Side-chain swaps in a nanobody against a DUF1798 protein

The starting design is a 126-residue nanobody, modelled against a largely helical face of a DUF1798 domain-containing protein from Bacillota. All structures and binding outcomes here are computer predictions, not measurements.

Target: MDLQDITKTLKHHLILLKNKYEMNEPPASMRDKSFFQQVKEETTPIYDLLEEWEALGLQTVKERKVNVHPHQITSTKENMELLLMHSYYVDVKRKRYMELYNSITYIFDQLIEELQ

Starting nanobody: QVQLVESGGGLVQPGGSLRLSCAASGFTDPNLMVIWVGWFRQAPGQGLEAVAAIFVLGGSTYYADSVKGRFTISRDNSKNTLYLQMNSLRAEDTAVYYCAAFVYIRGKRGGSEDYWGQGTLVTVSS

Predicted starting complex, target first:
């Protein structure tokens, strides 16, 4: 996948994660599996994709193909990692959640538009 | 290198209390992101059940419905130790209790790892 495709995929995940946070409900209620195992299974591919996204993003910035600073790439990955856990455990106030969400969205949208 | 060692199990009467400890070592790698630490249990002939956890990244806690109000999970970061305070114990709490941690290793593809202790037996019996 190229950087634009990975960024679009991560943005789709971001939207689903916000929906999880907004449900504001206990973890999934399926009695036959642990919520912790569910979170592990659902989040591991997203962590892997974020590692790949950061590597390609930093390379793309170094090649001057986008108007984004390297620190913005690294900070966006870190913010997405935090937001990922906050989405499942609903352990932060909405104001803080939306600050992370909006900052991530801003960088993702800039990359998607500039890489067209 | 990562190790979790449980202690504090034993025989206790119904209505009694017990405190489990889990000593952690080897969690010094800066690339190691601890997602959660927690307690699981397995009664004879039963599957593994999550009892309680702390979500380290977000700071929240989870308790199984069967233990809410009776058990308290806590940690002491200065000692790298996780605790489970078990009060008002019942016969159905009889199980081997395991300490566990879930981590993601930055820079390693598919870098999720579970670490488990050896288990400590809790028997609740008259």
């Amino acid at each position: 996948m190229d950087l634009q495709d990975i960024t679009k995929t991560l943005k789709h995940h971001l939207i689903l994660l916000k929906n999880k946070y907004e449900m504001n409900e206990p973890p999934a209620s399926m009695r036959d599996k642990s919520f912790f195992q569910q979170v592990k299974e659902e989040t591991t591919p997203i962590y892997d994709l974020l590692e790949e996204w950061e590597a390609l993003g930093l390379q793309t910035v170094k090649e001057r193909k986008v108007n984004v600073h390297p620190h913005q790439i690294t900070s966006t990955k870190e913010n997405m990692e935090l937001l990922l856990m906050h989405s499942y455990y609903v352990d932060v106030k909405r104001k803080r959640y939306m600050e992370l969400y909006n900052s991530i969205t801003y960088i993702f949208d800039q990359l998607i538009e500039e890489l067209q | 290198q990562v190790q979790l060692v449980e202690s504090g199990g034993g025989l206790v009467q119904p209505g009694g209390s017990l405190r489990l400890s889990c000593a952690a070592s080897g969690f010094t790698d800066p690339n190691l992101m601890v997602i959660w630490v927690g307690w699981f249990r397995q009664a004879p002939g039963q599957g593994l059940e999550a009892v309680a956890a702390i979500f380290v990244l977000g700071g929240s806690t989870y308790y199984a419905d069967s233990v809410k109000g009776r058990f308290t999970i806590s940690r002491d970061n200065s000692k790298n130790t996780l605790y489970l305070q078990m009060n008002s114990l019942r016969a159905e709490d009889t199980a081997v209790y395991y300490c566990a941690a879930f981590v993601y290793i930055r820079g390693k593809r598919g870098g999720s790892e579970d670490y488990w202790g050896q288990g400590t037996l809790v028997t609740v019996s008259s």

Numbering runs sequentially along each chain, with no antibody scheme. In CDR1, M33 and I35 rest on target Y47, while W36 joins framework residues F40 and A50 around target F36. CDR2 sets F55 against target Y89 and L57 against target E81 and L82. CDR3 supplies hydrogen bonds and salt bridges to target K40, T44, D48 and E81. Each candidate is made from the current lead, initially this design, and compared with it.

1. F102D, in CDR3, leaves computed binding about level. The ring's packing against target K40 gives way to a salt bridge, and binder E113 gains a backbone hydrogen bond to the same lysine. The polar gains may offset the lost packing, and the swap is not kept.

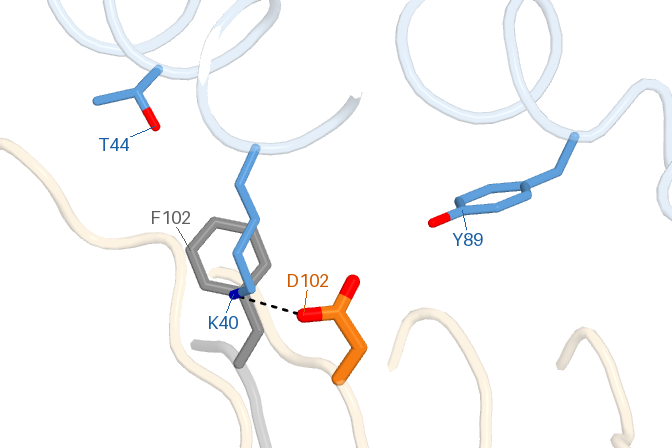
F102D near target K40, T44 and Y89, with the old side chain gray, the new one orange and target residues blue. Only one of the repeated predictions is pictured each time, with dashes for its possible hydrogen bonds; the description keeps to bonds found in a majority of the models.

2. L57F, in CDR2, ranks worse. Leucine fits against target E81 and L82, whereas the phenylalanine candidate has no reliable modelled placement. The rigid ring may be too bulky here.

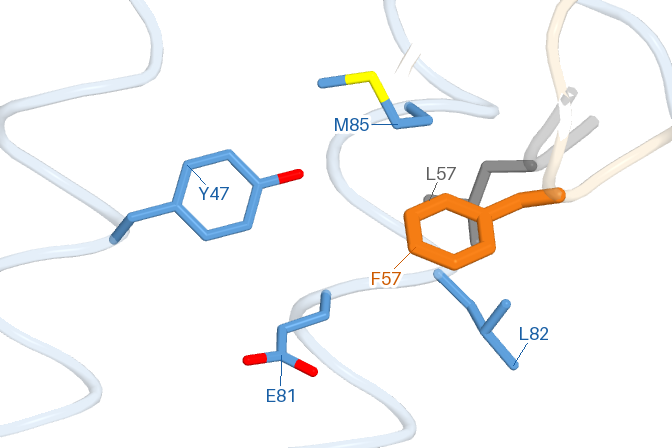
L57F beside target Y47, E81, L82 and M85.

3. With Y104L, in CDR3, predicted affinity is far lower. Tyrosine lies against target Y47 and E51 and hydrogen-bonds to target D48. The new contacts are uncertain, but leucine has neither the flat ring nor the hydroxyl, so both roles probably suffer.

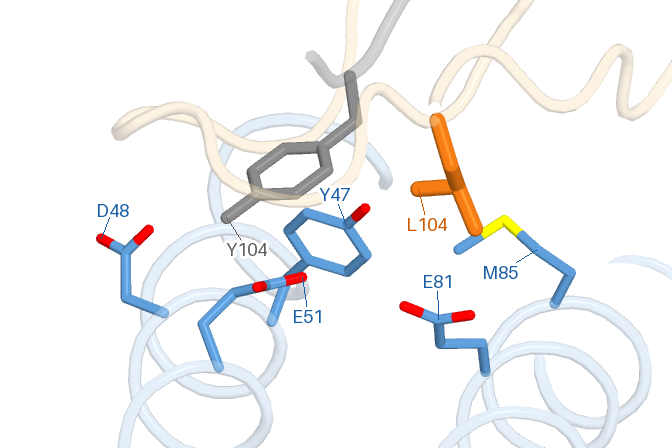
Y104L among target Y47, D48, E51, E81 and M85.

4. R106K, in CDR3, is predicted to bind more weakly. Arginine forms a salt bridge with target E81, despite the positive target K77 nearby. The candidate cannot be placed with confidence, but since lysine keeps the charge, arginine's reach or broad tip may matter too.

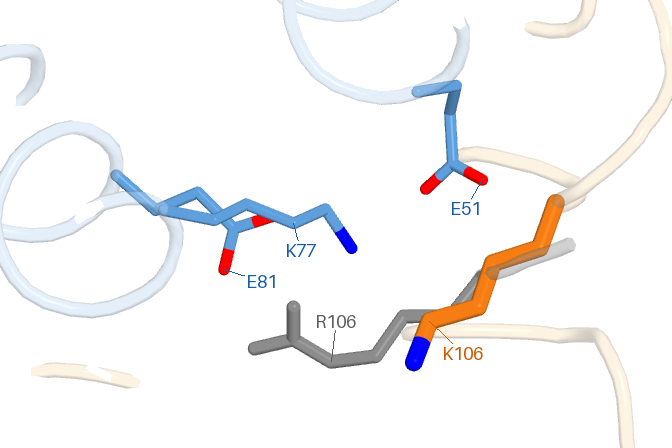
R106K with target E51, K77 and E81.

5. G58K in CDR2 and R106E in CDR3 together rank far worse. Binder G58 had no steady contact, and no dependable structure emerges for the pair. Glutamate at 106 would plausibly repel target E81, though the added lysine may share the blame.

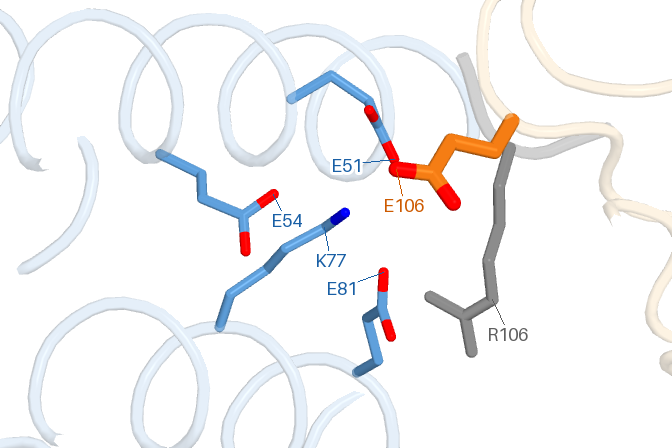
R106E laid onto the earlier design's pose, near target E51, E54, K77 and E81.

6. S112D, in CDR3, sends computed binding sharply down. Serine nestles against target K40 and T44, hydrogen-bonding to the threonine. The new arrangement is unclear, but a larger, charged group may not fit, even beside a lysine.

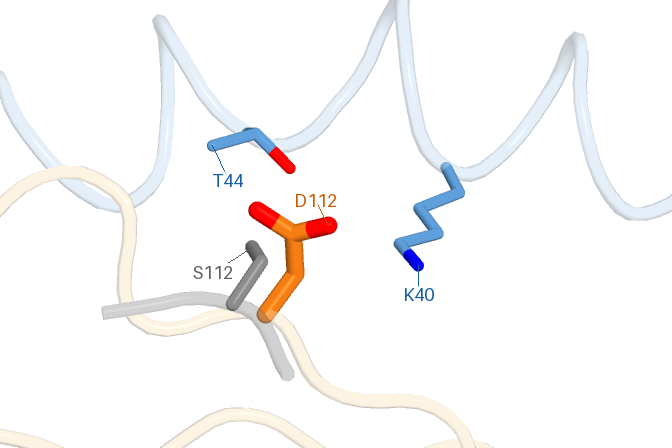
S112D next to target K40 and T44.

7. A53V in CDR2 plus K108I in CDR3 ranks better, and this candidate becomes the current lead. Direct contacts do not explain it: before and after, position 53 has no steady partner and 108 only grazes target D48. Elsewhere, binder F55 and Y62 pick up target M30 and P27 respectively, while binder L57 leaves target L82. Neither swap can be credited alone.

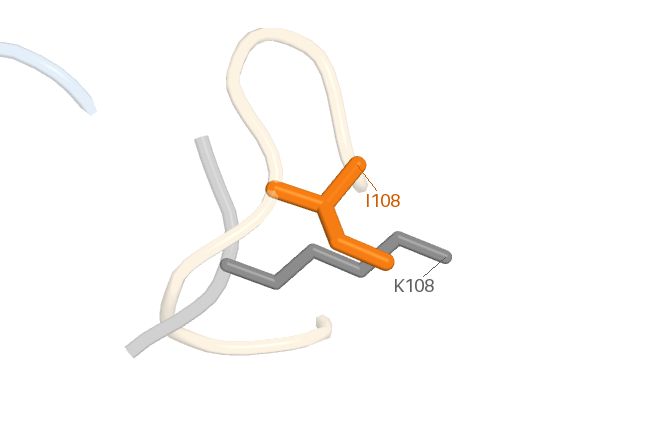
K108I, with no target residue close enough to draw.

8. F102Y and R109H, both in CDR3, are expected to hurt binding. Tyrosine still leans on target K40, but histidine gives up arginine's packing on target D48 and its salt bridge to target E52. Binder L57 also slips off target E81. The lost bridge is a plausible cause, though the swaps are not tested separately.

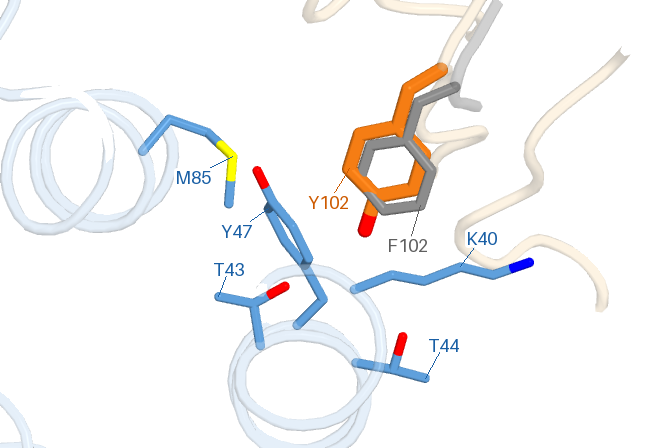
F102Y among target K40, T43, T44, Y47 and M85.

9. Predicted affinity is lower with F55Y, in CDR2. Phenylalanine touches target M30, M85 and Y89, and tyrosine keeps only Y89. A polar hydroxyl seems poorly suited to this greasy, methionine-lined patch.

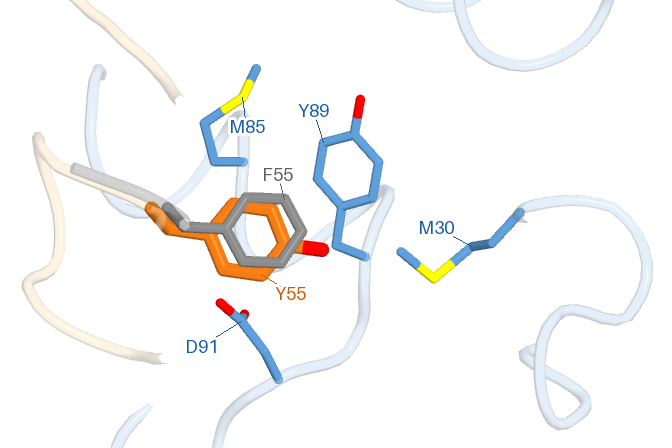
F55Y near target M30, M85, Y89 and D91.

10. Combining W36V in CDR1 with G110S in CDR3 ranks far worse and leaves the binding geometry unresolved. Valine would cover less of target F36 than tryptophan does, and serine could distort the backbone that lets glycine hydrogen-bond to target D48. Either or both may be responsible.

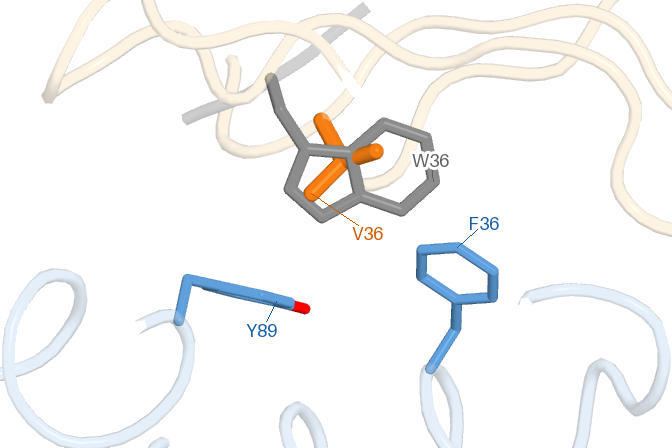
W36V beside target F36 and Y89.

11. With E113Q and D114R, in CDR3, computed binding drops steeply. Binder E113 only brushes target K40, but D114 forms a salt bridge with it. No trustworthy pose results, though putting a positive arginine opposite that lysine is the likelier problem.

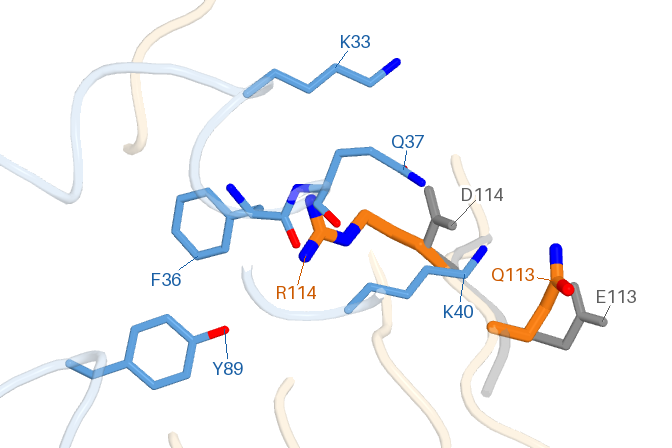
D114R and E113Q laid onto the earlier design's pose, near target K33, F36, Q37 and K40.

12. F102W, in CDR3, is predicted to bind more tightly and joins the current lead. Where phenylalanine met target K40, tryptophan also reaches target V39, Y47 and M85. The larger ring appears to fill spare room between the helices. Meanwhile binder F40 gains target K33, and binder F55 and Y62 lose target M30.

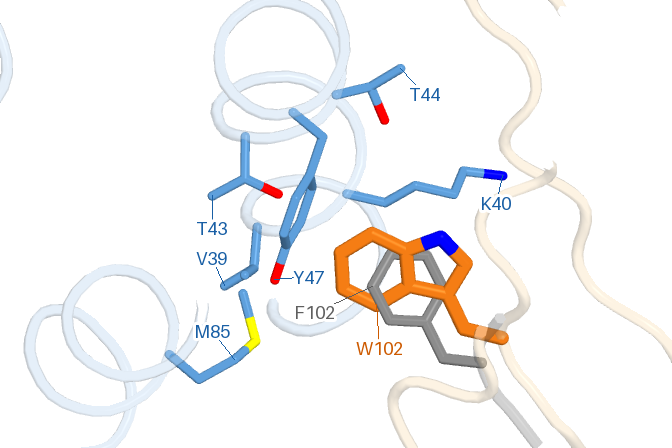
F102W among target V39, K40, Y47 and M85.

13. M33G, in CDR1, ranks far worse. Methionine lies across target Y47 and E81, while glycine makes no lasting contact. Removing the side chain probably leaves a gap and may loosen the loop.

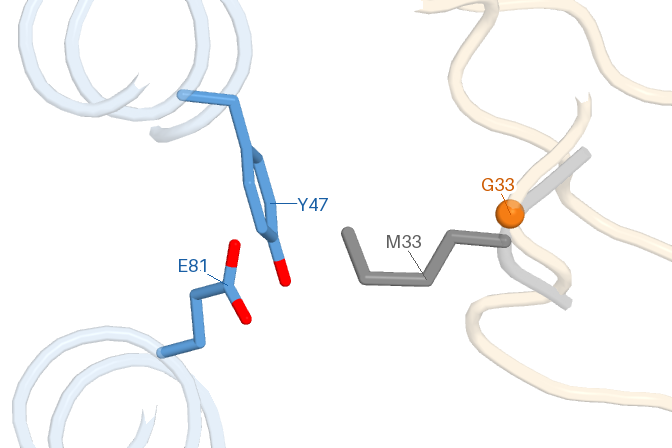
M33G with target Y47 and E81.

14. Y62L, in CDR2, makes predicted affinity far higher and is carried into the current lead. Tyrosine rested on target R31, whereas leucine settles against target M30 and Y89. That nonpolar match apparently outweighs the losses: binder F40 and W116 leave target K33, and binder S112 drops its hydrogen bond to target T44.

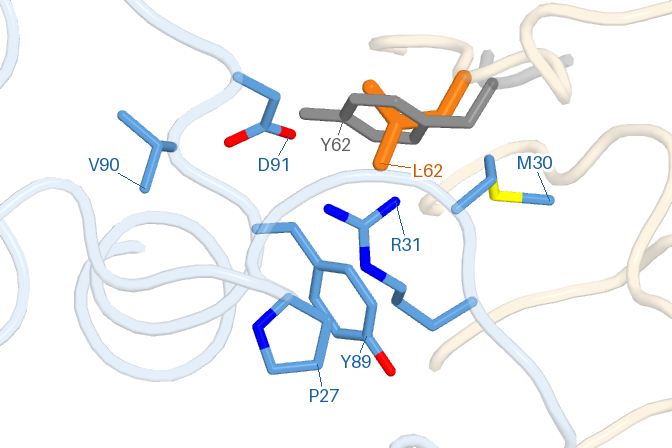
Y62L near target P27, M30, R31 and Y89.

15. W102Q and G111K, in CDR3, are together predicted to bind far more weakly. Glutamine keeps target K40 but loses target M85, and lysine forfeits glycine's faint touch on target T44 and D48. New contacts form with target S29, M30 and K33, but binder F55, S60 and R106 lose links to target M85, D91 and E51 respectively. The nanobody seems to shift, and either swap could be the cause.

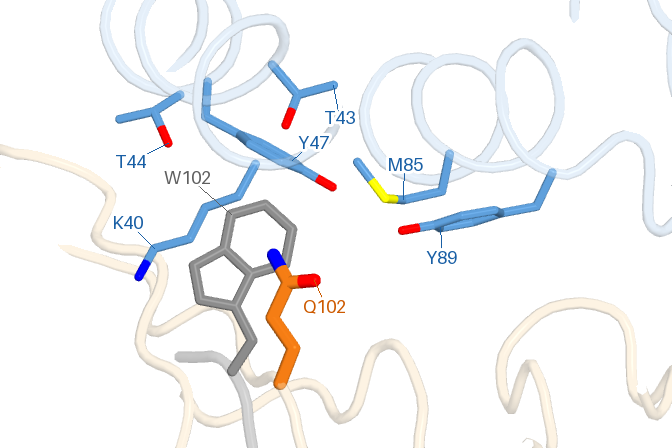
W102Q among target K40, T44, Y47 and M85.

The best design overall is candidate 14, which carries A53V, Y62L, F102W and K108I and ranks far better than the start.

Final nanobody: QVQLVESGGGLVQPGGSLRLSCAASGFTDPNLMVIWVGWFRQAPGQGLEAVAVIFVLGGSTLYADSVKGRFTISRDNSKNTLYLQMNSLRAEDTAVYYCAAWVYIRGIRGGSEDYWGQGTLVTVSS

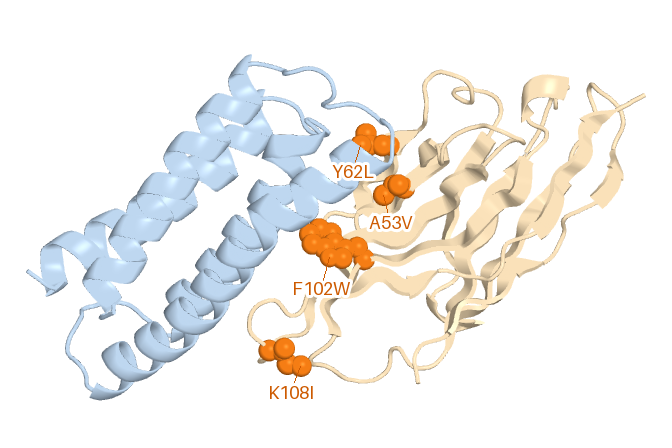
The whole final complex, with the target pale blue, the binder pale orange and side chains that differ from the start as orange spheres.

Against this target, the predictions favor broad nonpolar packing. Binder M33 and I35 cover target Y47, W36 and its framework neighbors surround target F36, and F55 and L62 share the patch of target M30, M85 and Y89. Tryptophan is preferred at binder position 102, spanning target K40 and M85, while leucine outranks the aromatic alternatives at 57 and 62.

They also favor matched polar groups in CDR3: Y104 and the G110 backbone for target D48, arginine at 106 for target E51 and E81, a small serine at 112 beside target T44, and aspartate at 114 for target K40. The changes to avoid are trimming binder M33 or Y104, adding a hydroxyl at 55, shortening 106 to lysine and placing aspartate at 112. Reversing the charge at 106 or 114 and shrinking W36 also look unfavorable, though that evidence comes only from paired swaps.